Designing a minibinder against a Fur family regulator

A tyrosine sits on one helix of our target, offering both an aromatic ring and a hydroxyl group, with an arginine as its next neighbour. The target is the ferric uptake regulator from Bacillota, a Fur family transcriptional regulator.

Its sequence is: MTNFEIFKEKLNNAGYKLTTQRRVVFEIINSNEGKHFSPEEIYEIVKIKHPEIGLATIYRTLKLFEKIDIVYKLNFNDGCSRFELSHVEDEAHRHHHLVCQVCGKIEEVKIDLLQDLEKIIEDEYDFSIHNHTLKFYGICSDCKNRRKKCKKETTEN

We start from this helical minibinder of 64 residues: PTIREFAEEQALVYVQQVRDGDDFEESLDIFLWMAENRGFDVDEFRELLLEAYDYYYYLIKINN

Every structure and outcome here is a computed prediction, and none has been tested at the bench. A script picks the substitutions and makes them on the best design so far, which I call the template. At the outset, the model cannot place the binder on the target with any confidence.

We begin with I30N. In this model, it appears to leave the binder worse at binding the target. A hydrophobic side chain on the binder's second helix becomes a polar amide, but neither version docks reliably, so we have no contacts to explain the difference.

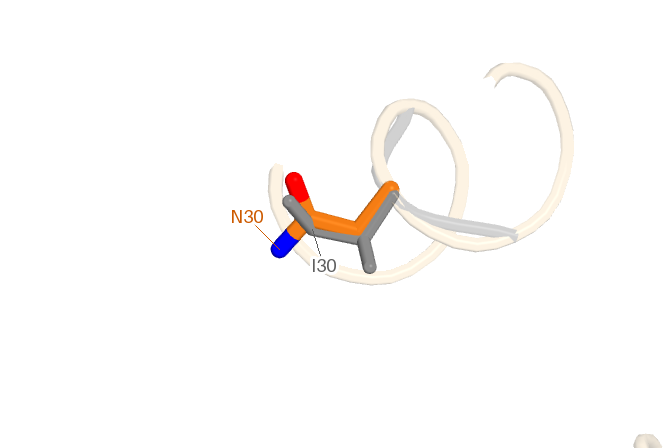
I30N, with the old binder laid onto the new pose, the old side chain gray and the new orange; target residues, blue in close-ups, are too distant to be drawn here. Dashes in these pictures mark polar contacts in a single prediction; only those that persist from model to model count as bonds in the text.

Next come Q10M, D22W and N37W, and predicted binding by this variant trails that of the template. Three polar residues, in the first helix, a loop and the second helix, become more hydrophobic. The added greasy surface yields no definite placement, and we cannot assign the blame to any one substitution.

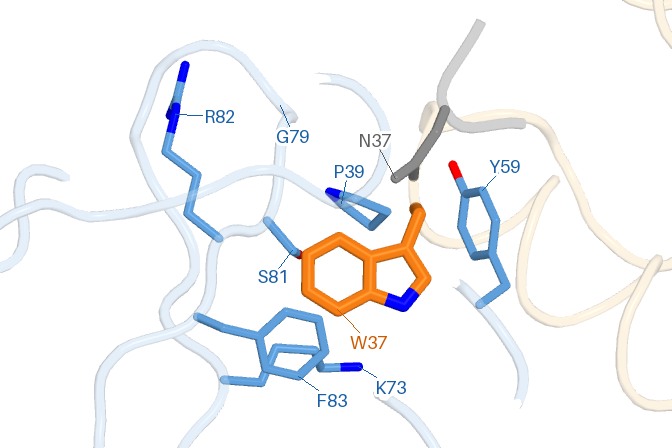
N37W, with target residues including P39, Y59, S81 and F83.

Carrying D22Y, D29V and M34L, the modelled complex appears less stable than the template's. The binder gives up two negative charges and swaps a flexible methionine for a branched leucine. Its position remains uncertain, so again contacts tell us nothing, and we keep the starting design.

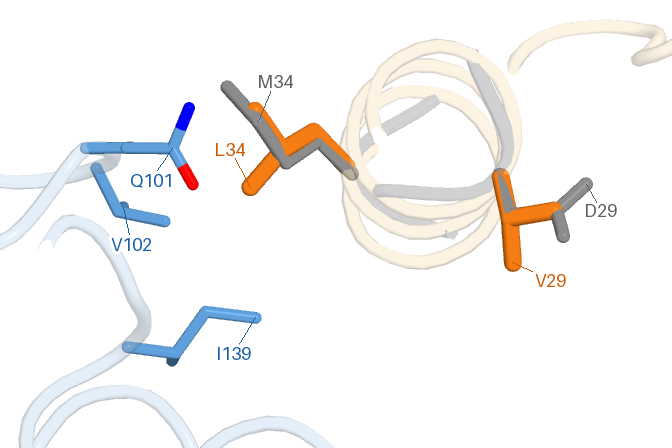
M34L and D29V, with the old binder laid onto the new pose, beside target Q101, V102 and I139.

Now take N37D alone. Predicted affinity for the target improves. An amide on the second helix becomes a carboxylate of nearly the same shape, and the binder now settles into a defined position. Its D37 lies against our tyrosine, target Y59, and forms hydrogen bonds with both that residue and target S81. A carboxylate is a strong acceptor for hydroxyl groups, which plausibly explains its advantage over asparagine. This variant becomes the template.

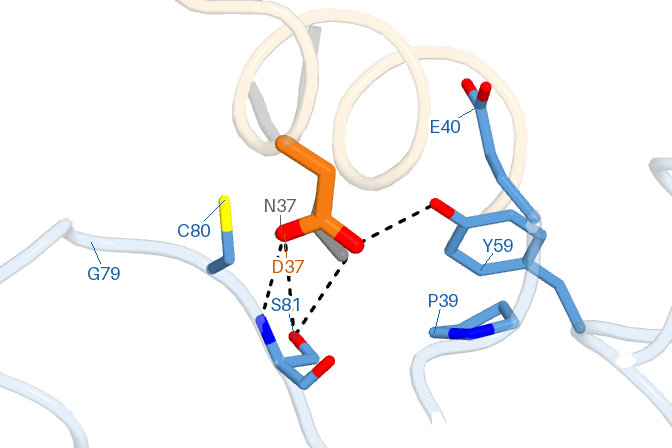
N37D, with target P39, E40, Y59 and the stretch from G79 to S81.

With I30V, the model suggests a binder that is worse at binding the target. The binder's I30 rests on target A56 and Y59. Valine, one carbon smaller, keeps Y59 and touches target R60 but loses A56. Alanine has a very short side chain, so the binder probably has to supply the reach. We keep isoleucine.

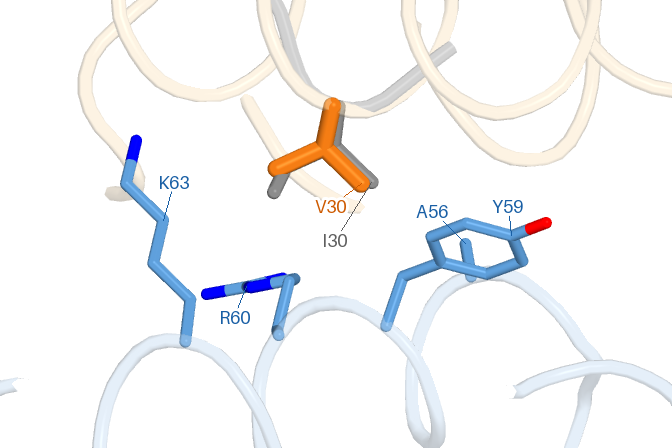
I30V among target A56, Y59, R60 and K63.

For the variant with Q17M, F31I and D37S, computed binding falls far behind the template's. In the template, binder Q17 hydrogen bonds to target R60, binder F31 covers target A56, and binder D37 bridges target Y59 and S81. Methionine lacks glutamine's amide, isoleucine lacks the ring, and serine is shorter than aspartate and uncharged. The variant no longer docks reliably, and any of these changes could be responsible.

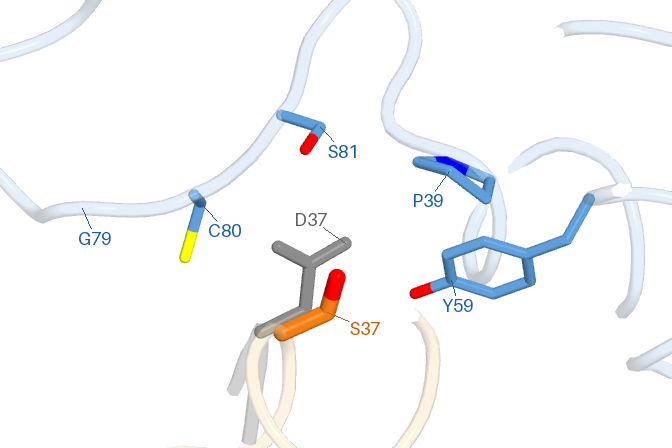
D37S, laid onto the template's pose, near target P39, Y59 and S81.

With F6I, D37P and R38M, the predicted complex looks far less stable than the template's. These substitutions alter the binder's ring against target L55, its hydrogen bonding to target Y59 and S81, and its salt bridge from R38 to target E40. Proline also tends to distort a helix. No trustworthy placement survives, and we cannot separate the causes.

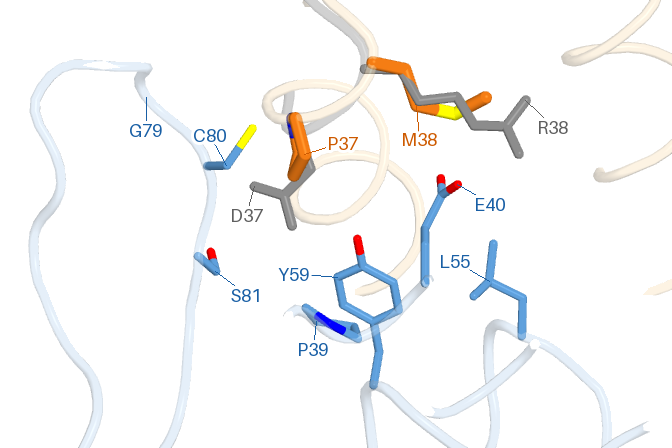
D37P and R38M, laid onto the template's pose, near target E40, L55, Y59 and S81.

After D37G alone, expected affinity is greatly reduced. Glycine has no side chain to offer target Y59 or S81, and the model loses track of where the binder sits. Here the effect does belong to position 37. The missing hydrogen bonds are the likely reason, although glycine may also loosen the helix. D37 stays.

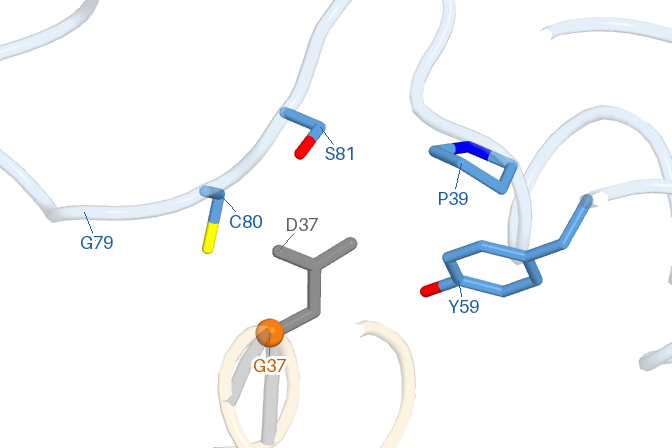
D37G, laid onto the template's pose, near target Y59, G79, C80 and S81.

In this model, F6M, W33I and M34A together appear to leave the binder far worse at binding. In the template, binder W33 spreads over target Y59, S81 and F83 and hydrogen bonds to S81. Binder M34 lies across target L55, A56 and Y59, and binder F6 also meets L55. Every replacement is smaller, and the variant finds no clear position. The probable cause is lost buried surface, though we cannot apportion it.

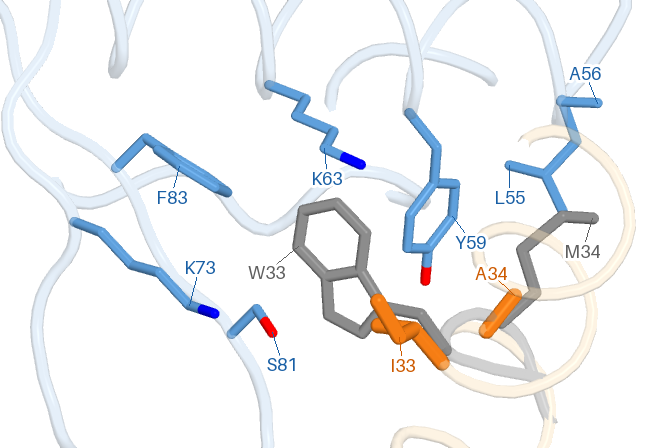
W33I and M34A, laid onto the template's pose, with target L55, A56, Y59, S81 and F83.

Predicted binding by the I30Y variant trails the template's by a wide margin. Where isoleucine fits against target A56 and Y59, the binder now carries a long, rigid ring, and its placement becomes uncertain. Crowding is a reasonable guess. With valine also losing, and asparagine losing on the starting design, position 30 seems to suit a hydrophobic side chain of just about isoleucine's size.

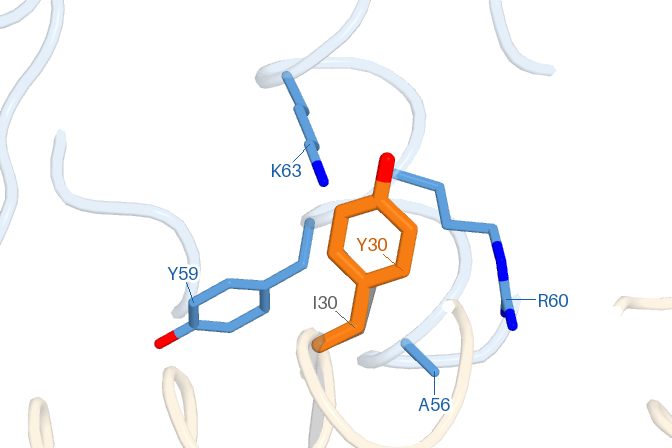
I30Y, laid onto the template's pose, among target A56, Y59, R60 and K63.

Carrying Q17Y, M34I and R38Y, the computed complex appears less stable than the template's. At binder position 17, the hydrogen bond to target R60 gives way to packing against target A56 and R60, plus hydrogen bonds to target T57, including its backbone. Binder I34 keeps methionine's partners, and binder I30 gains contact with target K63. Binder Y38 leans on target L55, but the salt bridge to target E40 is gone. The new contacts may simply fail to repay the lost polar ones. The template is still the N37D design.

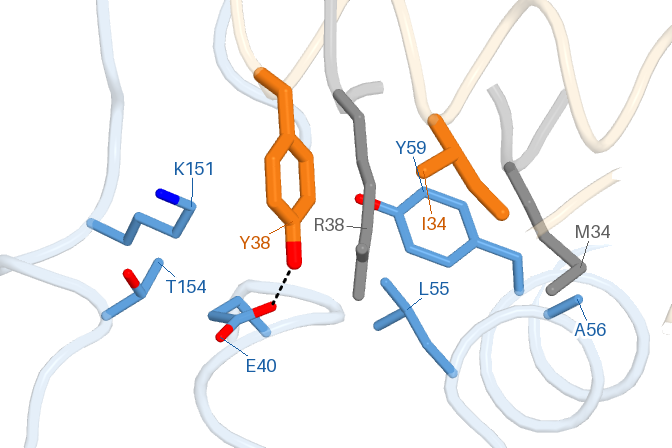
M34I and R38Y, with target residues including E40, L55, A56 and Y59.

After D22Y, E47R and E51N, predicted affinity is greatly improved. In the binder's loop, D22 forms a salt bridge with target R60, whereas Y22 lies against that arginine. An aromatic ring can be a good partner for arginine, and an exposed salt bridge is often worth little in water. Binder positions 47 and 51, on the third helix, make no lasting target contact before or after, yet they change the overall charge and may contribute. So we cannot credit tyrosine alone, especially as D22Y also appears in an earlier losing variant. All three substitutions enter the template.

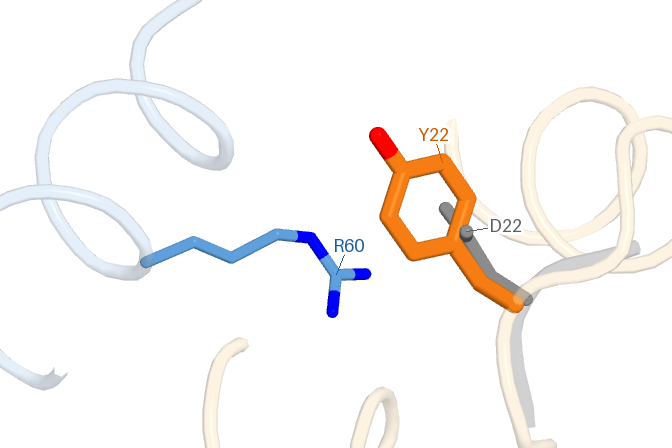
D22Y beside target R60.

With Q10E, Y14F and A35G, the modelled binder appears far worse at binding the target. None of these positions holds a contact with the target in either design, but binder I30 loses its contact with target A56. That suggests an indirect effect. Perhaps glycine unsettles the second helix, though the contacts do not establish this. We discard the variant.

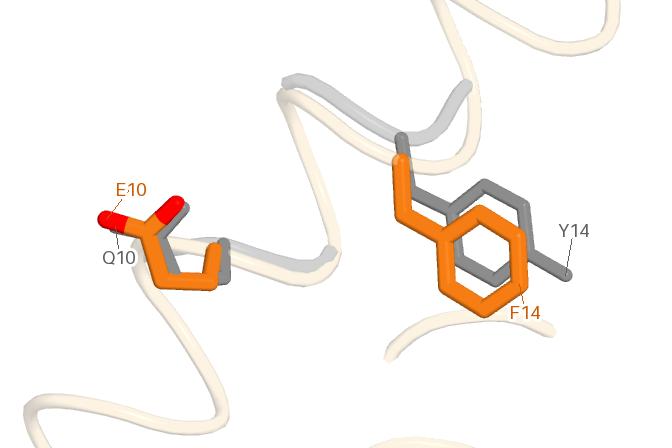
Q10E and Y14F, with no target residue near enough to be drawn.

For Y22D, W33F and M34Y, computed binding lags far behind the template's. The binder's loop loses its ring against target R60. Phenylalanine is smaller than tryptophan and cannot supply its side-chain hydrogen bond to target S81, while a stiff tyrosine replaces the methionine that lies along target L55, A56 and Y59. The variant cannot be placed with confidence, so aromatic character alone seems insufficient at binder positions 33 and 34, with the caveat that the loop changes too.

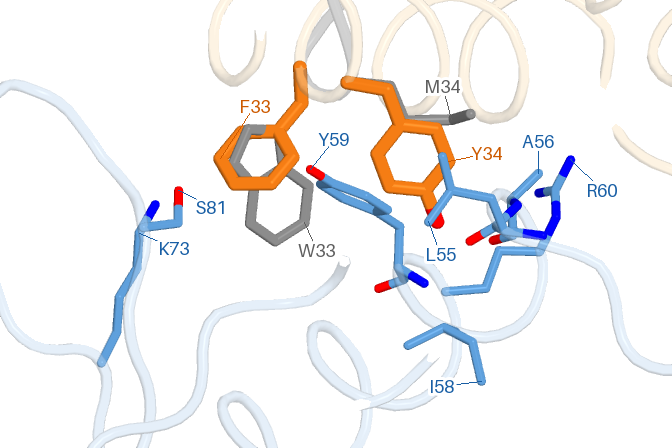
W33F and M34Y, laid onto the template's pose, with target residues including L55, A56, Y59 and S81.

Carrying S27E, the predicted complex appears less stable than the template's. On the binder's second helix, S27 hydrogen bonds to target R60, and glutamate turns that into a salt bridge. Charge pairing evidently guarantees nothing here. The longer side chain may fit less comfortably or cost more to strip of water. We keep serine.

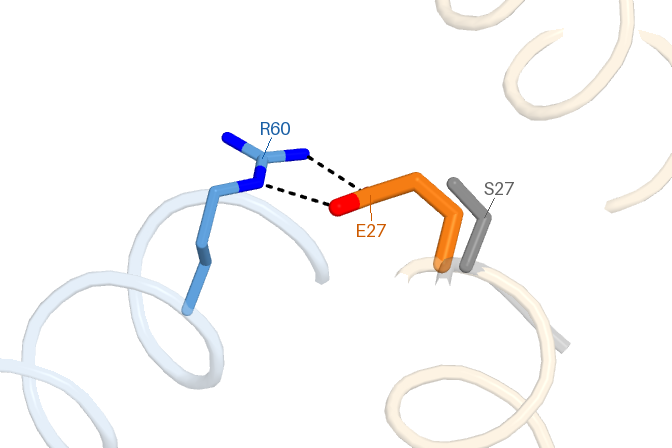
S27E beside target R60.

After P1M, Y14F and V15A, expected affinity improves. The binder gets a new first residue, and its first helix loses a hydroxyl and some bulk. None of these positions touches the target consistently, before or after, so contacts do not explain the gain. Y14F occurs in both a losing and a winning combination, which leaves its own effect unknown. We carry all three forward.

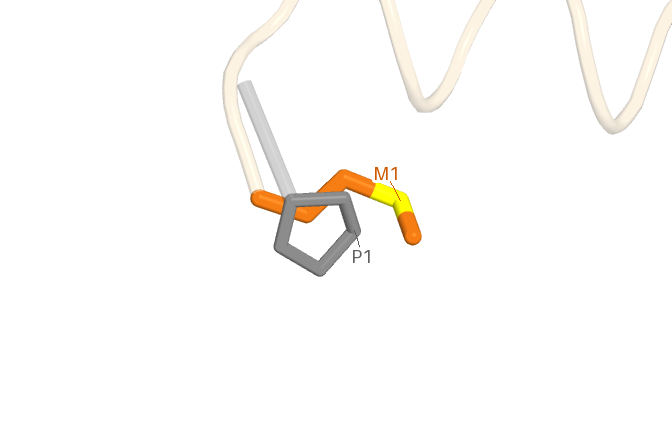
P1M, with no target residue near enough to be drawn.

That variant is the best design overall, and it is predicted to bind far better than the start, with a confidently modelled interface. It carries P1M, Y14F, V15A, D22Y, N37D, E47R and E51N.

Its sequence is: MTIREFAEEQALVFAQQVRDGYDFEESLDIFLWMAEDRGFDVDEFRRLLLNAYDYYYYLIKINN

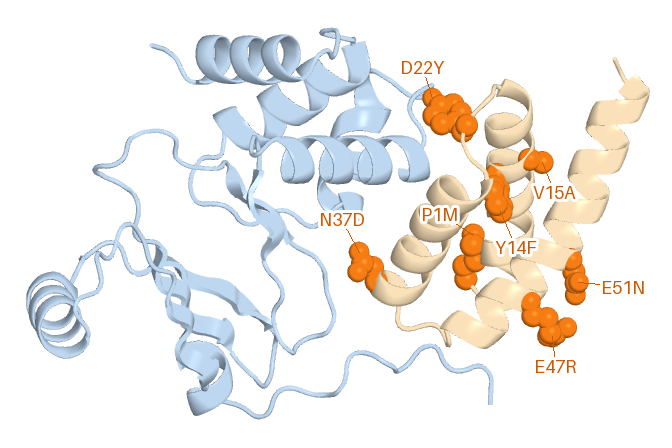
The whole final complex, with the target pale blue, the binder pale orange and the side chains that differ from the start as orange spheres.

So what does this target want from a binder? The predictions favor a helix that surrounds target Y59 using binder positions 30, 33, 34 and 37. The firmest evidence, from single substitutions, supports aspartate at 37 to hydrogen bond with target Y59 and S81, and isoleucine at 30 to fit against target A56, Y59 and R60. Combined substitutions suggest keeping the binder's broad, hydrogen-bonding W33, its flexible M34, its F6 and F31 rings over target L55 and A56 respectively, and its positive R38 opposite target E40.

Around target R60, the predictions favor neutral partners: the binder's Q17 and S27 for hydrogen bonds, and Y22 for packing. They argue against adding an acid merely because that arginine is near, against shrinking or enlarging the side chain at binder position 30, against giving up the carboxylate at 37 and, more tentatively, against glycine or proline in the binder's second helix.